Interviewer: The target is a STAS domain-containing protein from Streptomyces: MTKSAEFAEDGIPQGFVASGAHTYKSRGVATVTRDLSAPPDTWLLVVRGEFDRDTLPCLRAALDDAYAADAERIALDLSGVTFGDSSFLNELLEAHGHPGQLVLVGPFTGQIRRLFELTGTDQVLALAADRADAGLARHPG

The starting antibody Fv, numbered sequentially along each chain, is: VH: EVQLVQSGGDLVQPGGSLRLSCAVSGFDVDEFMMTWVRQAPGRGLEWVSLILNELVIHYADSVKGRFTISRDNSKNTLYLQMNSLRVEDTAVYYCARLPNDLTPEKDDDYWGQGTLVTVSS VL: DIQMTQSPSALSASVGDRVTITCQASQDVDKYVNWYQQKPGKAPKLLIYDADNLDTGVPSRFSGGGSGTDFTFTISSLQPEDIATYYCHQIYRQPLTFGQGTKVELK

Folding the sequences together gives this model.
């Protein structure tokens, strides 16, 4: 099974973050990249783009790999997410239900903050204002 | 064509129970945030409850613990189970799909025709 | 809970008049305020969504504006069919509260 042809399908890929990281792409502008700079017990997944039923497969694939690896902690950096609908939210809630810790890392866009406020899921999901608040190293920038 | 057809309204005594139904055609009830809104006679609109899925269900404080929103996806139907009814629950109850950006496509609102619940001794 | 304070509670106007209704949220709701029209015995009907967007098929004499906490709804030239009660509704955060309504009547 290969993934290489799908990276070039839309032209220039969005959201590539770190060399050596696993990158998961859905059609359009949605990407997830595993950032290997995180501590060994943590899967840091950098999530970028717009997420709905059609683009969600890249996020689901990245999460499934983290589950298969028995990750003690998954950190989803959502600072690059510009839109999320109810299917995106449902995926986050399913991830919350898996063994281990899940933290969502901001800063969050206004649309993502409103998604949490409207549904009250900020009372269920663990949110960190940024990588520093989550205890993670920041990229030099 | 979208339709929300309501049933189950009745006259009940205080402390009684009633289940309202909202049969949906034209869209799948499990893909959208669904709501109940009520309007007491001569009064304004009051939000009662919402459901997006099993993990996202909310109620107005005035009905919390007494009312339960649910849906049956095989019948494409939304329900409101109302227990321990009080006189102040007397209202026309509407089911609705309200416009929001929780779906990939911006839609109109859709409302049921309303059903009257009267709670009286 | 976010309170929606709507003003006035009632008004009388003549055909052709400009009608303005205001709604104030007790907390910042961004642009997530909708405006509904309700006629006696009928379900509410959406006119304006997200503060200033006209719903499909709604006449252009209806408009909305504002963001944050202060919102306006305007009928530029009142028509006889616009006689109804109007509600603002915040959809920013549950509980999804309505204003108390504004009854618009002909003079």
């Amino acid at each position: 099974m290969t993934k290489s042809a799908e990276f070039a399908e839309d032209g220039i890929p969005q959201g590539f973050v770190a060399s050596g990281a696993h990158t998961y792409k859905s059609r359009g502008v949605a990407t997830v990249t595993r950032d290997l700079s995180a501590p060994p017990d943590t899967w840091l997944l950098v999530v970028r783009g717009e997420f709905d039923r059609d683009t969600l497969p890249c996020l689901r694939a990245a999460l499934d790999d983290a589950y298969a690896a028995d990750a003690e902690r998954i950190a989803l950096d959502l600072s690059g997410v510009t839109f999320g609908d109810s299917s995106f939210l449902n995926e986050l809630l399913e991830a919350h239900g898996h063994p281990g810790q899940l933290v969502l890392v901001g800063p969050f866009t206004g649309q993502i903050r409103r998604l949490f406020e409207l549904t009250g899921t900020d009372q269920v999901l663990a949110l960190a204002a940024d990588r520093a608040d989550a205890g993670l190293a920041r990229h030099p920038g | 064509e979208v339709q929300l057809v309501q049933s189950g309204g009745d006259l009940v005594q205080p402390g009684g129970s009633l289940r309202l139904s909202c049969a949906v055609s034209g869209f799948d009830v499990d893909e959208f945030m669904m709501t109940w809104v009520r309007q007491a006679p001569g009064r304004g609109l009051e939000w009662v409850s919402l459901i997006l899925n099993e993990l996202v269900i909310h109620y107005a404080d005035s009905v919390k613990g007494r009312f339960t929103i649910s849906r049956d996806n095989s019948k494409n139907t939304l329900y409101l189970q109302m227990n321990s009814l009080r006189v102040e629950d007397t209202a026309v109850y509407y089911c609705a799909r309200l416009p929001n950006d929780l779906t990939p496509e911006k839609d109109d609102d859709y409302w049921g025709q309303g059903t009257l619940v009267t709670v009286s001794s | 809970d976010i309170q929606m304070t709507q003003s006035p509670s009632a008004l009388s106007a003549s055909v052709g008049d400009r009608v303005t209704i205001t709604c104030q949220a007790s907390q910042d709701v961004d642009k997530y305020v909708n405006w509904y029209q309700q006629k006696p015995g009928k379900a509410p009907k959406l006119l304006i969504y997200d503060a200033d967007n006209l719903d499909t098929g709604v006449p252009s004499r209806f408009s909305g504006g504002g963001s944050g906490t202060d919102f306006t709804f305007t009928i530029s030239s009142l028509q006889p069919e616009d006689i109804a009660t109007y509600y603002c509704h915040q959809i920013y955060r549950q509980p999804l509260t309505f204003g108390q309504g504004t009854k618009v009547e002909l003079k």

Designer: Every structure and outcome here is a computed prediction, not a laboratory measurement.

Interviewer: What is the verdict on round one, VH L52T with VL I91Y?

Designer: Severely detrimental, by prediction. In the parent, VH L52 in CDR-H2 rests against target S86, and VL I91 in CDR-L3 hydrogen-bonds to target R114 through its backbone. The variant has no reliable placement, so I can't tell whether the smaller threonine or the bulkier tyrosine is responsible.

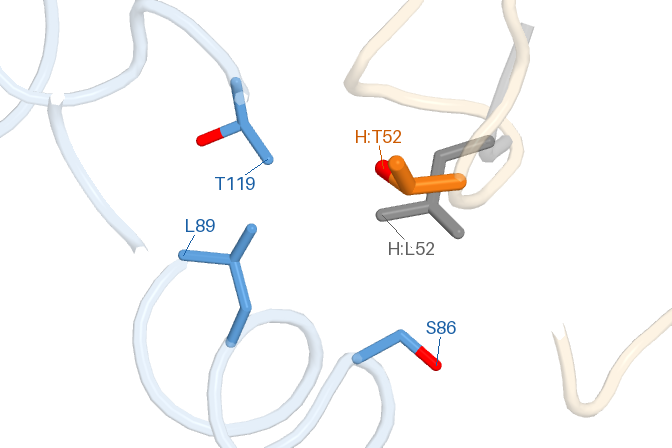
VH L52T near target S86, L89 and T119, with the old side chain gray, the new one orange and target residues blue. These views use one predicted model apiece and draw its polar contacts as dashes; the text follows the consensus of the predictions, so the two can differ.

Interviewer: How should VH E31R, M33L, N53L and L55R together affect engagement?

Designer: They probably strengthen it, and this becomes the parent. In CDR-H2, VH L53 trades a hydrogen bond to target N90 for packing against helical S86, L89 and N90. VH R55 keeps leucine's contact with target L93 and adds a hydrogen bond to its backbone. In CDR-H1, VH L33 gains contact with target L118, while VH R31 sits near the like-charged target R53. Better nonpolar coverage may outweigh that repulsion, though no edit is isolated.

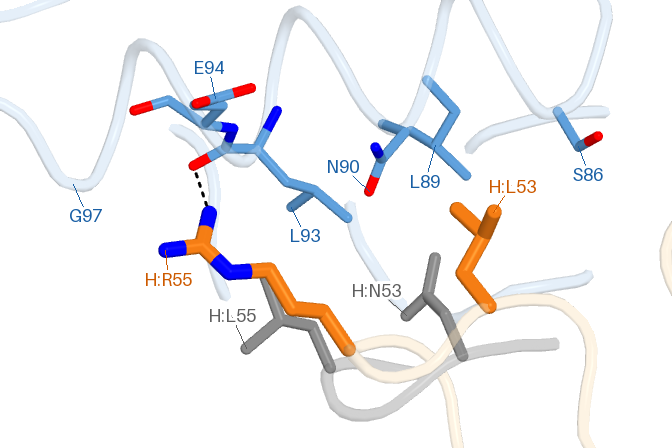
VH N53L and L55R beside target S86, L89, N90, L93 and E94.

Interviewer: Do VH L53F, VH L102F and VL I91D improve or worsen binding?

Designer: They worsen it, the prediction says. VH F53 shifts from target N90 toward L115 and T119. VH F102, in CDR-H3, adds target R114 to its contacts with L115 and L118, and VL D91 forms a salt bridge with that arginine. But VH L33 and N100 lose target L118, and VH L52 loses target S86. The larger rings may displace their neighbours.

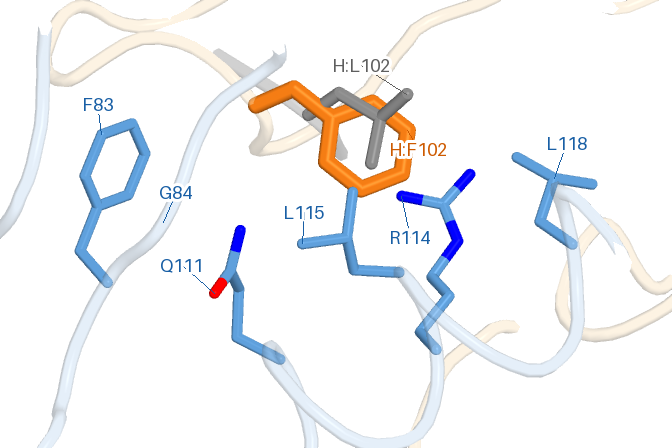
VH L102F among target F83, R114, L115 and L118.

Interviewer: Is it true that VH V56S, L102S and T103I leave binding unaffected?

Designer: No, predicted binding drops sharply, and the complex has no dependable arrangement. In the parent, VH V56 lies against target T119, VH L102 covers target L115 and L118, and VH T103 only grazes target F83. Small, polar serines plausibly leave those helical residues poorly covered.

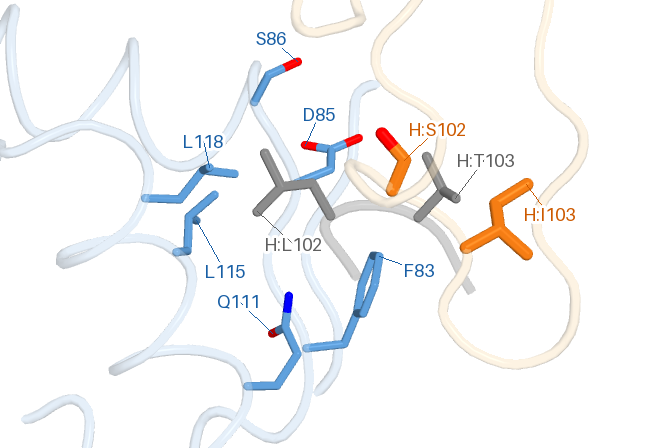
VH L102S and T103I near target F83, S86, L115 and L118.

Interviewer: Compared with the parent, is binding better with VH L33E, VH L52Y and VL Y92T?

Designer: No, the modelled binding is far weaker, with no trustworthy pose. Glutamate replaces a leucine that touches the nonpolar target L118, and tyrosine adds bulk by target S86. VL Y92 in CDR-L3 loses the ring that lies against target E117. Any of these could contribute.

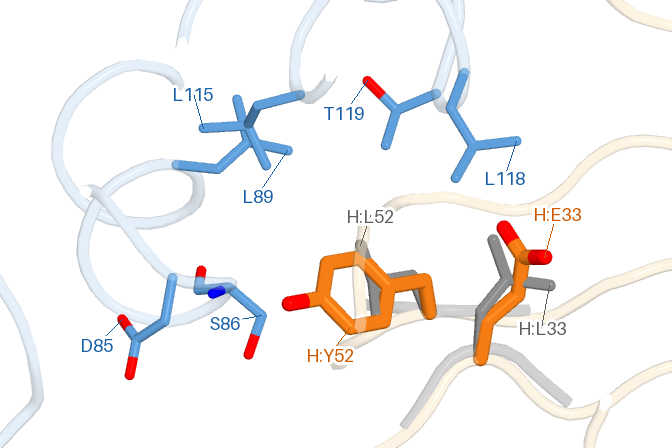
VH L52Y and L33E, laid onto the parent's pose, near target S86, L115, L118 and T119.

Interviewer: Do VH D28T, L33M and V56I strengthen binding?

Designer: No, it is expected to weaken. VH position 28 makes no lasting contact either way, and methionine at VH 33 still touches target L118. VH I56 reaches beyond target T119 to L89, L93 and T121, but VH L53 loses target L89 and VH N100 loses target L118. One residue's gains may come at its neighbours' expense.

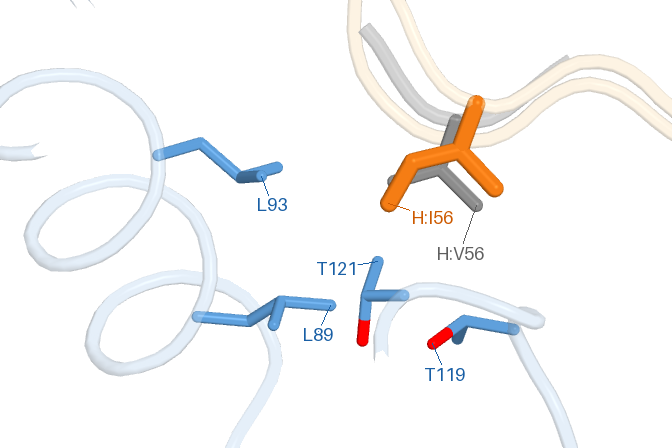
VH V56I with target L89, L93, T119 and T121.

Interviewer: Your verdict on VH R31Y, VH L53H and VL L96F?

Designer: Detrimental, as computed. VH Y31 replaces a like-charge encounter with packing on target R53, and VL F96 in CDR-L3 makes fuller contact with target L118. However, VH H53 only brushes target N90, giving up leucine's spread across the helix, and VL Y92 loses its hydrogen bond to target E117. Those losses may dominate.

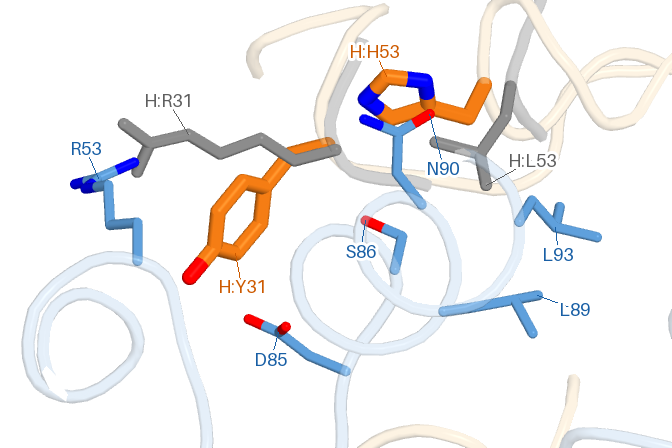
VH L53H and R31Y near target R53, S86, L89 and N90.

Interviewer: What do you predict for VH L53Q, VH R55M and VL Y32E?

Designer: Probably weaker engagement. VH Q53 exchanges packing for a hydrogen bond to target N90, and VH M55 still touches target L93 but cannot bond to its backbone. In CDR-L1, VL E32 keeps tyrosine's contact with target R114 and adds a salt bridge, yet VL I91 and Y92 lose their backbone bonds to that arginine. The new charge pair apparently doesn't compensate.

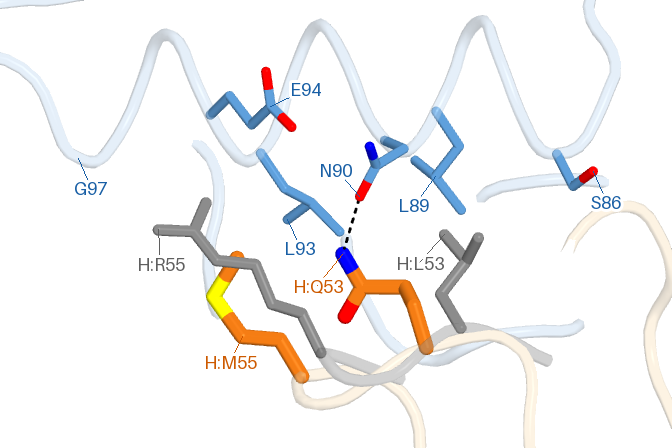
VH L53Q and R55M beside target S86, L89, N90 and L93.

Interviewer: Is binding improved or worsened by VH L102F with VL R93S?

Designer: Greatly worsened, in the prediction. In CDR-L3, VL R93 lies along target E117 and forms a salt bridge with D122, and the short serine does neither. VH F102 again adds target R114, while VH L33 and N100 again lose target L118. That repetition suggests the ring disturbs nearby packing.

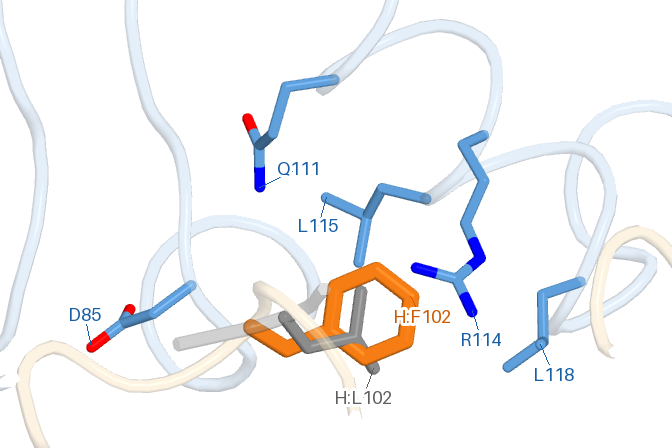
VH L102F against target R114, L115 and L118.

Interviewer: Would binding be unchanged with VH L52F, L53S and N100W?

Designer: No, it is predicted to drop. VH F52 extends from target S86 to D85, L89, L115 and T119, and VH W100 in CDR-H3 adds target L115 to L118. Meanwhile, VH S53 swaps its packing for a hydrogen bond to target N90, and VH L102 loses target L118. The aromatics touch more surface but may fit less well than the leucines they replace or displace.

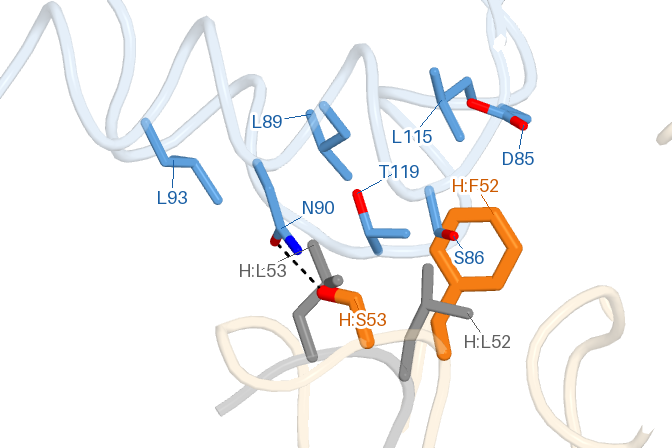
VH L52F and L53S near target D85, S86, L89, N90, L115 and T119.

Interviewer: Do VH L53F, N100T and T103S bind better than the parent?

Designer: No, computed binding declines steeply. VH T100 keeps contact with target L118, and VH S103 remains peripheral, near target F83. VH F53 keeps target S86 and N90 but misses L89, and VH L52 loses target S86, as in round three. The ring may fit poorly, though these modest changes don't fully explain so large a fall.

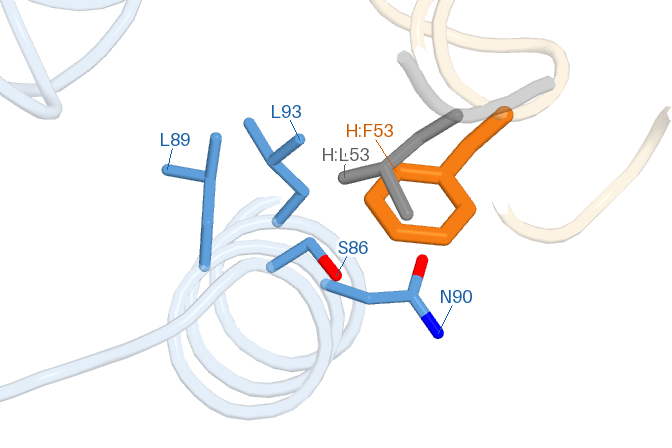
VH L53F beside target S86, L89, N90 and L93.

Interviewer: Does VH L102Y with VL I91W strengthen binding?

Designer: No, modelled binding gets weaker. VL W91 keeps isoleucine's contacts with target R114 and reaches L118. VH Y102 holds target L115 and gains a backbone-mediated hydrogen bond to Q111, but both it and VH N100 lose target L118. I infer that leucine suits this spot better than a ring.

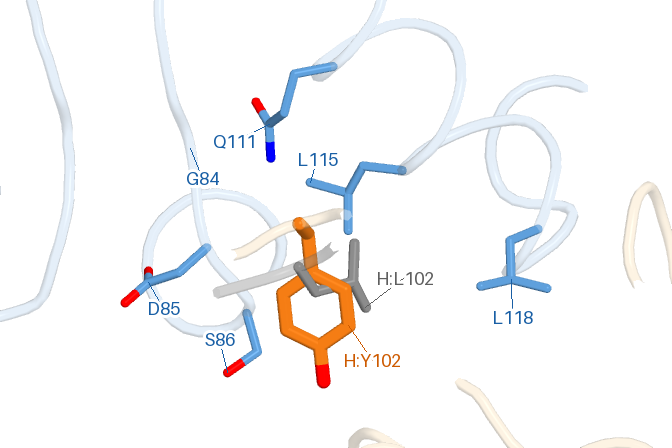
VH L102Y near target Q111, L115 and L118.

Interviewer: And the verdict on VH N100T with P104R?

Designer: Beneficial, by prediction, so this is the new parent. In CDR-H3, VH R104 keeps proline's contact with target loop residue F83 and adds salt bridges to E50 and D52. Arginine suits that site, with a long stem for packing and a positive tip for the acids. VH T100 still touches target L118. The salt bridges are the likelier cause, though the edits aren't separated.

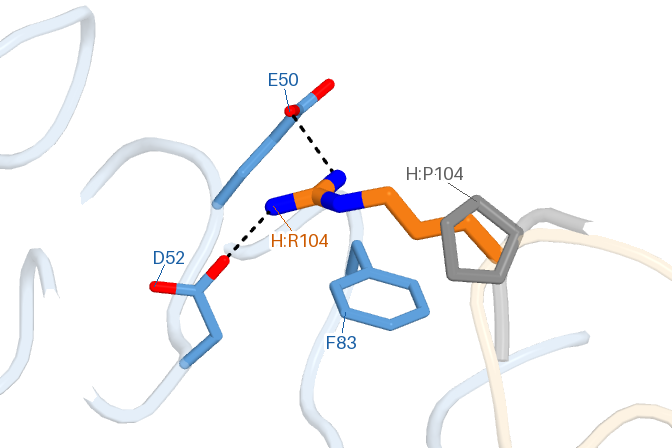
VH P104R with target E50, D52 and F83.

Interviewer: What consequence do you expect from VH P99K, D101G and K106P?

Designer: Probably stronger engagement, and these edits are kept. None of the new CDR-H3 residues contacts the target steadily. Glycine even removes VH D101's salt bridge with target R114, and VH R104 loses target D52. However, VH L102 now reaches target R114, VL L96 settles against target L118, and VL Y92 gains a backbone bond to that leucine while losing one to R114. Moving a proline and adding glycine may reshape the loop, but the contacts alone don't settle it.

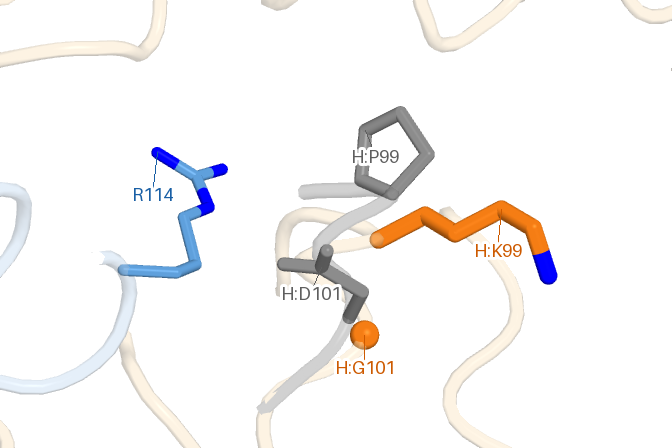
VH D101G and P99K with target R114.

Interviewer: Which design is best overall?

Designer: That last one, which carries the edits from rounds two, thirteen and fourteen and is predicted to bind far better than the start: VH: EVQLVQSGGDLVQPGGSLRLSCAVSGFDVDRFLMTWVRQAPGRGLEWVSLILLERVIHYADSVKGRFTISRDNSKNTLYLQMNSLRVEDTAVYYCARLKTGLTREPDDDYWGQGTLVTVSS VL: DIQMTQSPSALSASVGDRVTITCQASQDVDKYVNWYQQKPGKAPKLLIYDADNLDTGVPSRFSGGGSGTDFTFTISSLQPEDIATYYCHQIYRQPLTFGQGTKVELK

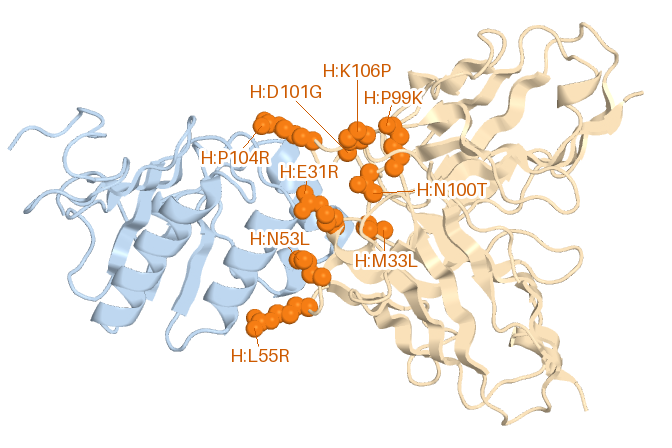
The final complex, with the target pale blue, the binder pale orange and side chains that differ from the start as orange spheres.

Interviewer: What does this target want from a binder?

Designer: The predictions favor moderately sized nonpolar side chains on its helices. Leucines at VH 33, VH 102 and VL 96 gather around target L118, with VH 102 also covering L115. Leucines at VH 52 and 53 cover the stretch from target S86 to N90, and VH V56 meets target T119.

Around that core, they favor arginines at VH 55 for the target L93 backbone, VH 104 for target E50 and VL 93 for target D122. Tyrosines at VL 32 and 92 lie against target R114 and E117, and the VL I91 backbone holds R114.

They disfavor designs with aromatic or polar replacements at VH 52, 53 and 102, or acids at VL 32 and 91, although those edits always come with others. An added contact or salt bridge seems a poor trade when the surrounding packing and backbone bonds give way.